The target was a PilZ domain-containing protein from Acidobacteriota.

Target sequence: MPTSNCRLPISMADPAVQLQRLYLAGFEMQTFDRFPKCVGVVRDNCIALLVPTPDGLQMLGTPGWRMGEVMGVLVETEGRQVFQAKQEIIEATPERLENLRRFRDELTKLIRCESPSAPSH

Starting minibinder sequence: NEDEKSIKKLIKIFEEAYKSGDLEKVMEKNREELEKIAQKSSSFLLIMILYLVAYEKSEKAFKRLLKMIKKGDNSPEALLKFAKEIRQ

Predicted structure:
Amino acid sequence: MPTSNCRLPISMADPAVQLQRLYLAGFEMQTFDRFPKCVGVVRDNCIALLVPTPDGLQMLGTPGWRMGEVMGVLVETEGRQVFQAKQEIIEATPERLENLRRFRDELTKLIRCESPSAPSH
Amino acid sequence: NEDEKSIKKLIKIFEEAYKSGDLEKVMEKNREELEKIAQKSSSFLLIMILYLVAYEKSEKAFKRLLKMIKKGDNSPEALLKFAKEIRQ
Repeated sequence: MPTSNCRLPISMADPAVQLQRLYLAGFEMQTFDRFPKCVGVVRDNCIALLVPTPDGLQMLGTPGWRMGEVMGVLVETEGRQVFQAKQEIIEATPERLENLRRFRDELTKLIRCESPSAPSH
Repeated sequence: NEDEKSIKKLIKIFEEAYKSGDLEKVMEKNREELEKIAQKSSSFLLIMILYLVAYEKSEKAFKRLLKMIKKGDNSPEALLKFAKEIRQ
């Protein structure tokens, strides 16, 4: 049963509008040859993979750490947390984990099309 | 091929938006097609958002992007370089 208003009150669910908001908020964009349908967004060395869907941008997996042209995935090895990409490992220090948490929170907020100019009530 | 067809559609849609002066209306008129194109590759999504940003930025930025896309200078590297330049 289709409805004309299954979306939020503001015009969102458009991946282009969502990505525009991320760009304007200072996120850098990155592409991947191996994932031609994904766009990466980067800020403060954190990176997330986003894929456009009919319901808007969706995050693929969880955010990671930008390691050159790839994303290091947060994993636990030998009792400690690291970001790992291929042969490279970087320690997931408390500062890096806090940056990752902040990055995820803001990304989620912006993807949900929270208007930055909307009055607070 | 399919990629060229999609690029030509994007050019036509955003040229219409520029000439009409009503980007929102033209995008809404073409919403279904734009959504399909955006899902084909990240490059098309990048082109769309750069048009949106450039449209808000200045007529000069928008025309630069349009010229760039028309010439086929639309590689991911070129698009990301343009994104950096208009941000400053």

All structures and outcomes here were computed, and none was measured by experiment.

The first mutant altered the starting binder by L46Y + V53N, both in helix 3, where L46 had rested on target M29 and V53 on target Y23. Its predicted grip was greatly loosened. No reliable binding pose emerged. Crowding by tyrosine or the loss of valine's nonpolar contact could have been responsible, but the pair did not separate them.

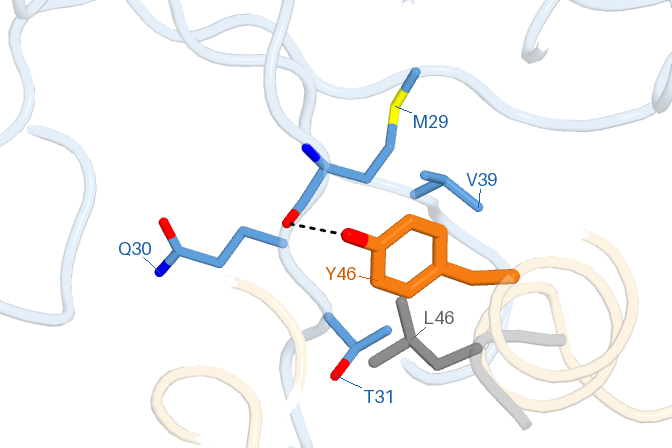
L46Y beside target M29, Q30, T31 and V39, with the old side chain in gray, the new one in orange and target residues in blue. Throughout, dashed lines are the polar contacts of just the one model drawn; only those that persist from model to model count as bonds in the text.

R87F replaced a helix 5 arginine that lay against target Y23 and hydrogen-bonded to the backbone of target Y23 and F27. The mutation was predicted to be unfavorable for binding. The binder could not be placed with confidence, plausibly because a phenyl ring could not supply those hydrogen bonds.

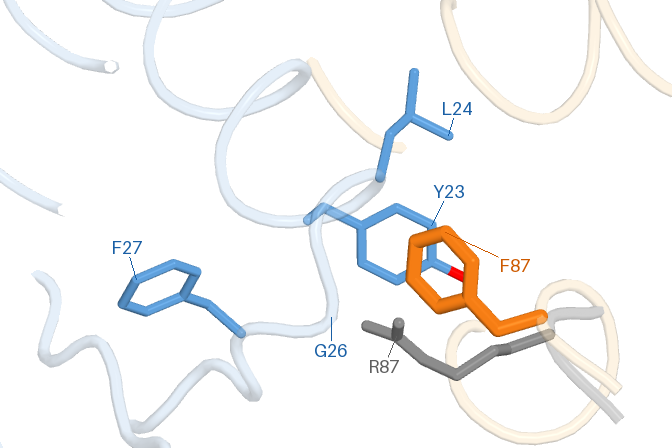
R87F, overlaid on the earlier pose, near target Y23, L24, G26 and F27.

A38Y + A83F enlarged two binder alanines: A38 in helix 2 grazed target P52, and A83 in helix 5 hydrogen-bonded through its backbone to target Y23. The modelled complex seemed more loosely bound. Its arrangement was uncertain, and either ring may have lacked room.

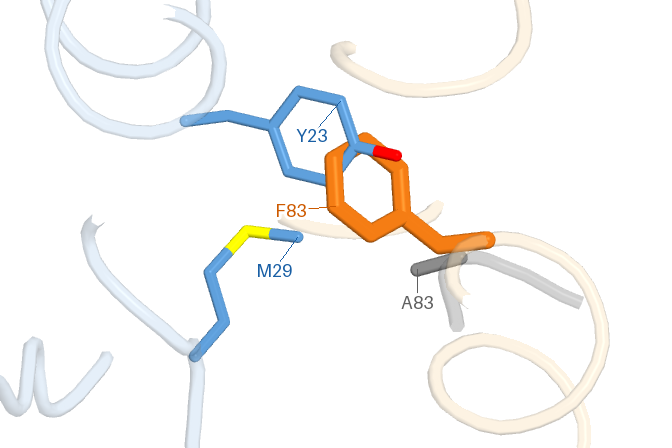
A83F, overlaid on the earlier pose, beside target Y23 and M29.

V53Q + P76L changed the binder valine touching target Y23 and a helix 5 proline resting on target T31. The prediction was a large regression from the running best, still the starting design. No dependable pose was found. A polar amide at position 53 again accompanied a loss, hinting at a need for nonpolar contact, though P76L could also have been the cause.

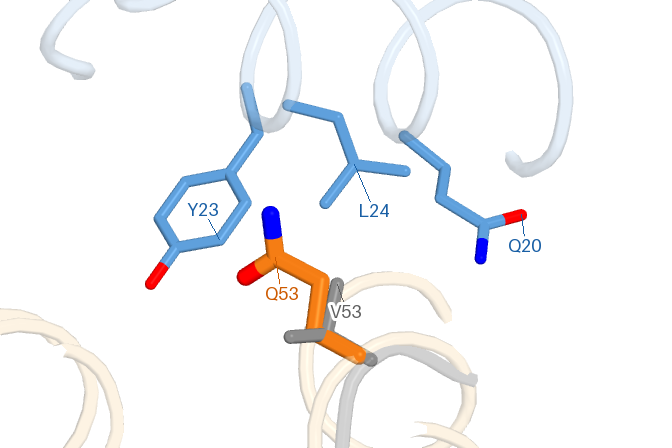
V53Q, overlaid on the earlier pose, near target Q20, Y23 and L24.

L52P + R87Q replaced a helix 3 leucine lying against target A16 and Q20, along with the arginine bonded to target Y23 and F27. The pair made the binder stickier in the prediction and became the running best. Q87 kept the arginine's contacts, as suited another hydrogen-bond donor. Binder P52 met target L8, binder M27 reached target L8 and P9, and the backbone of binder I49 bonded to target Q20, while binder L45 left target P15. Proline usually disturbs a helix and may have usefully adjusted this one, but neither mutation was tested alone here.

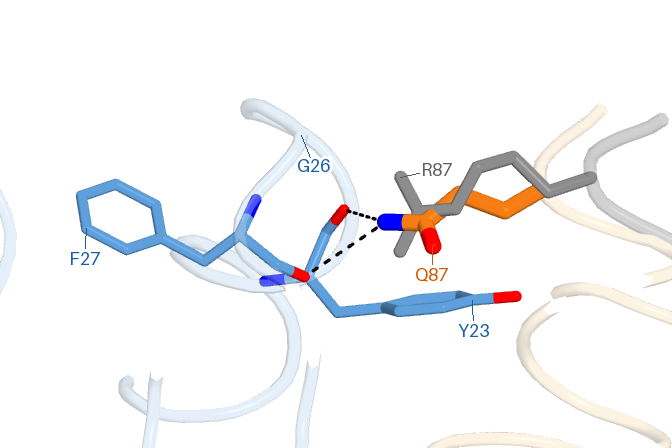
R87Q beside target Y23, G26 and F27.

K40R + E56R came next. Binder K40 in helix 2 had only brushed target K37, while E56 in helix 3 sat against target N5 and C6. The computed grip weakened sharply, and no trustworthy pose remained. Reversing the charge at position 56 was the more drastic chemical change, but the contacts did not establish a cause.

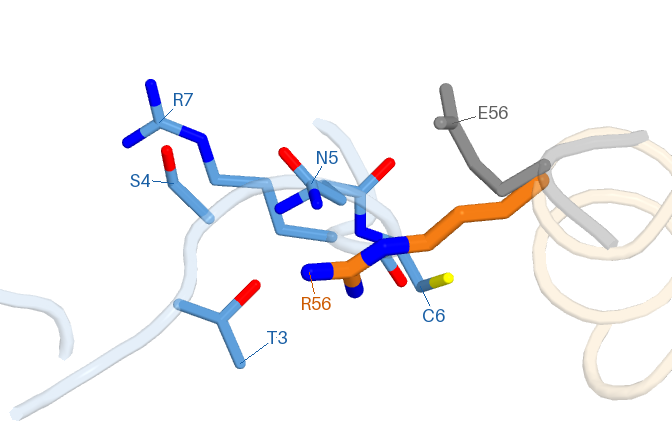
E56R, overlaid on the earlier pose, near target T3, S4, N5, C6 and R7.

S42A removed a helix 3 hydroxyl that hydrogen-bonded to the backbone of target P36, a residue also bonded to the serine's main chain. The mutation was computed to be favorable for binding and was carried forward. The main-chain bond survived, and binder V53 gained contact with target L24. Binder M27 left target L8 and P9, and binder R31 lost its bond to target S11. Alanine's preference for helices may have outweighed these losses.

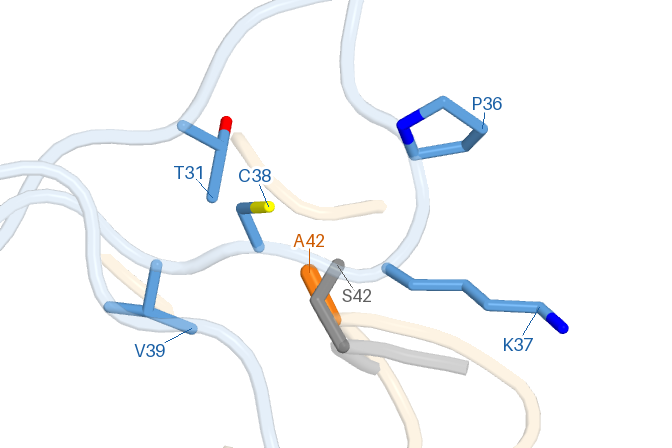
S42A among target T31, P36, K37, C38 and V39.

S41W changed a binder loop serine that made glancing contact with target P36 and K37. With it, the predicted complex seemed far more loosely bound. There was no convincing pose, suggesting that tryptophan either crowded the target or distorted the loop.

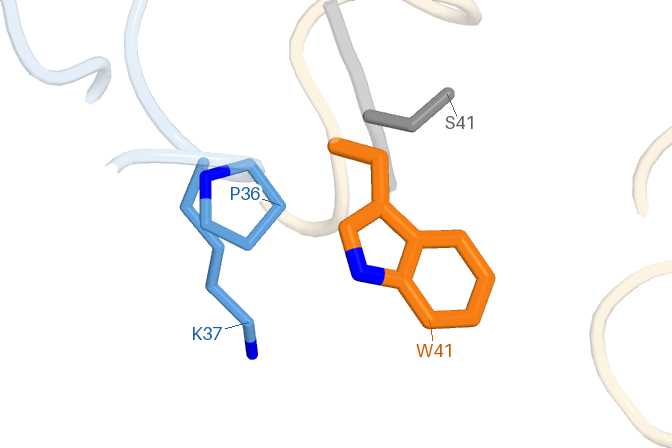
S41W next to target P36 and K37.

Q87I exchanged the binder glutamine bonded to the backbone of target Y23 and F27 for a branched hydrocarbon. The computed result was a regression from the running best. The binder adopted a different pose, with I87 against target L19 and Y23 and the hydrogen bonds gone. As with phenylalanine, nonpolar contact apparently could not replace them.

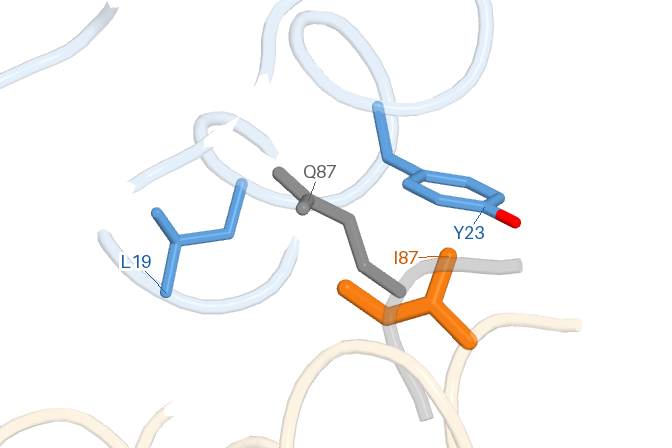
Q87I near target L19 and Y23, with the old binder overlaid on the new pose.

E28H + A83L altered binder E28 in helix 2, which skimmed target I10, and A83, which both touched and hydrogen-bonded to target Y23. The modelled binder became much less sticky and had no well-defined placement. A larger residue at position 83 had again accompanied a loss, suggesting tight space, although neither enlargement was tested alone.

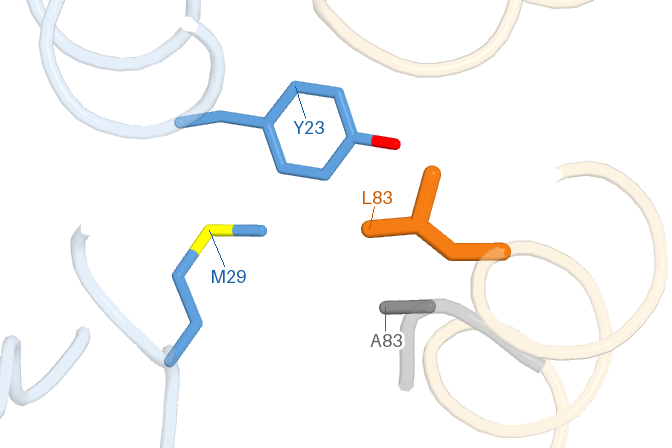
A83L beside target Y23 and M29.

The binder was next altered by M48F + V53A in helix 3. M48 had scarcely reached target A16, whereas V53 nestled against target Q20, Y23 and L24. The expected grip was much looser, with the pose unresolved. Alanine may have left that patch underfilled, though the added bulk at position 48 could not be excluded.

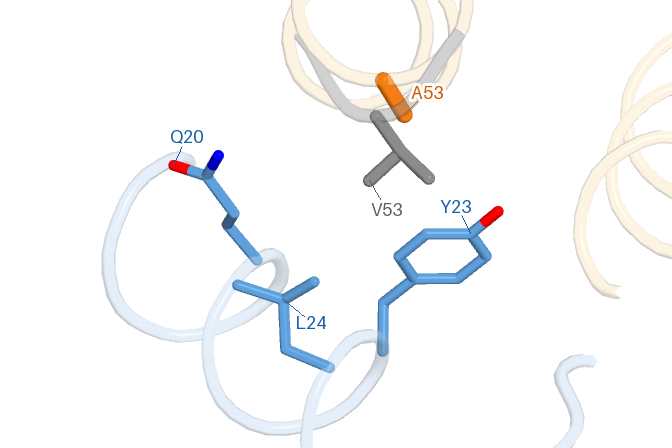
V53A facing target Q20, Y23 and L24.

P52Y replaced the binder's helix 3 proline, by then only lightly touching target Q20. It was predicted to be strongly unfavorable for binding. No reliable complex formed in the model. Since proline contributed so little contact, its compactness or its effect on helix shape probably mattered more.

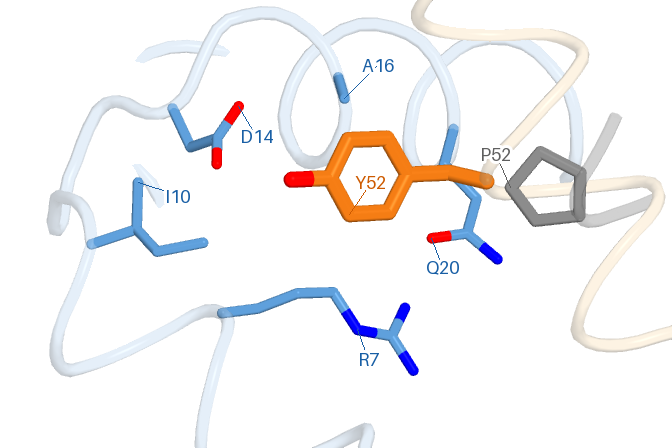
Binder P52Y near target R7, I10, D14, A16 and Q20.

Q87R restored the binder's original arginine where glutamine had touched target Y23 and bonded to the backbone of target Y23 and F27. The modelled complex seemed more tightly bound, and this mutant became the running best. R87 made the same contacts, while binder V53 left target L24 and binder K84 lost its packing and salt bridge with target E28. The contacts did not explain the gain, though a charged donor may have suited the backbone carbonyls better. In hindsight, L52P was the likelier source of the earlier paired gain.

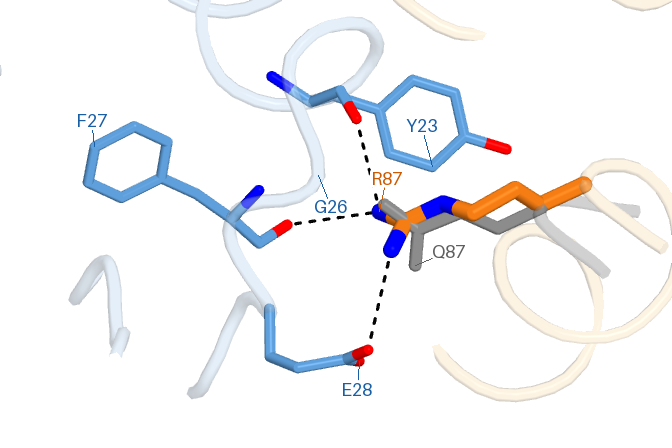
Q87R beside target Y23, G26, F27 and E28.

Q39V shortened a helix 2 side chain that lay along target P52, T53 and P54. Predicted binding was about level with the running best, and the mutation was not kept. V39 retained target P52 and T53 but lost P54, while binder P52 regained target L8. The glutamine's amide therefore appeared dispensable.

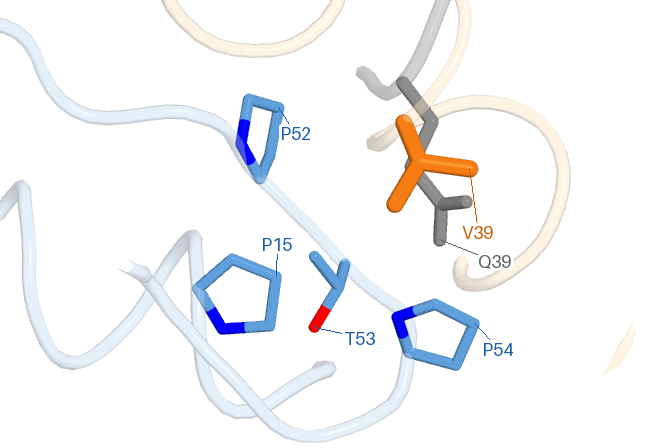
Q39V near target P15, P52, T53 and P54.

R87H replaced the binder arginine that rested on target Y23 and bonded to the backbone of target Y23 and F27. It rendered the binder far less sticky in the model. H87 still touched Y23 but made neither bond, and new contacts of binder M27 with target M12 and binder E35 with target A13 did not compensate. Histidine can donate hydrogen bonds, but probably lacked the reach or flexibility of arginine and glutamine.

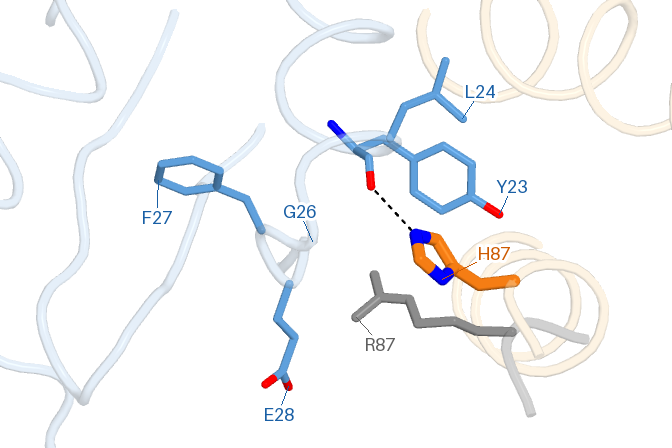
R87H among target Y23, L24, G26, F27 and E28.

Q39M + I49V changed the binder glutamine along target P52, T53 and P54 and a helix 3 isoleucine touching target A16, L19, Q20, Y23 and M29. The predicted grip tightened, and both mutations were kept. M39 preserved the glutamine's contacts. V49 lost target M29 but held the rest, including its backbone bond to Q20. Binder R31 gained target I10, and binder L45 gained target V39. Methionine's long nonpolar chain may have suited the target prolines, or valine may have let helix 3 settle closer; neither was isolated.

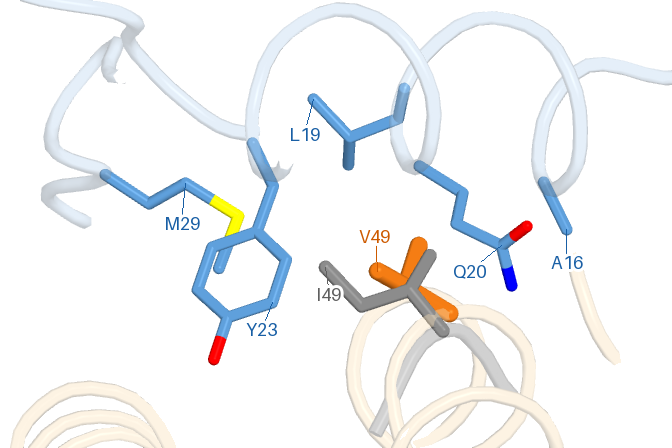
I49V against target A16, L19, Q20, Y23 and M29.

The best design overall carried Q39M + S42A + I49V + L52P. It had a confidently modelled interface and was predicted to bind far better than the start.

Final sequence: NEDEKSIKKLIKIFEEAYKSGDLEKVMEKNREELEKIAMKSASFLLIMVLYPVAYEKSEKAFKRLLKMIKKGDNSPEALLKFAKEIRQ

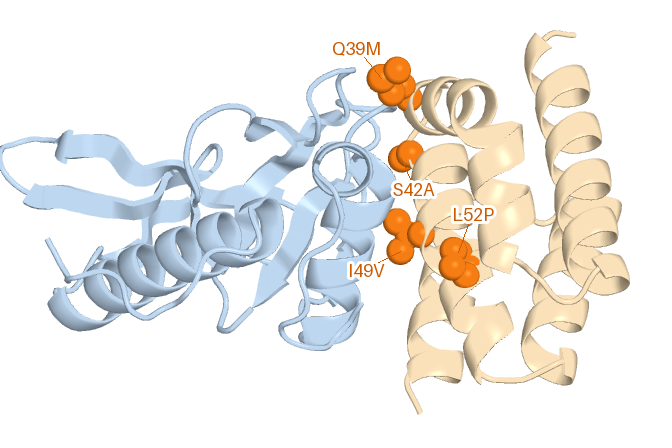
The final complex, with the target in pale blue, the binder in pale orange and side chains differing from the start as orange spheres.

The predictions favored a nonpolar face on binder helix 3, with L45, L46, V49, L50 and V53 covering the target surface around A16, L19, Y23, M29 and V39. Binder M39 extended this onto target P52 through P54, while binder P76 and L80 covered target M29 through T31. Alanine was preferred to serine at binder position 42, where the main chain bonded to target P36, and the best designs had proline at binder position 52. The clearest preference was at binder position 87, for a long hydrogen-bond donor reaching the backbone of target Y23 and F27: arginine first, then glutamine.

The predictions argued against phenylalanine, isoleucine or histidine at binder position 87, and against large aromatics at 41 and 52. Less firmly, because those mutations came in pairs, they favored keeping binder A83 small and V53 nonpolar and no smaller than valine, both beside target Y23.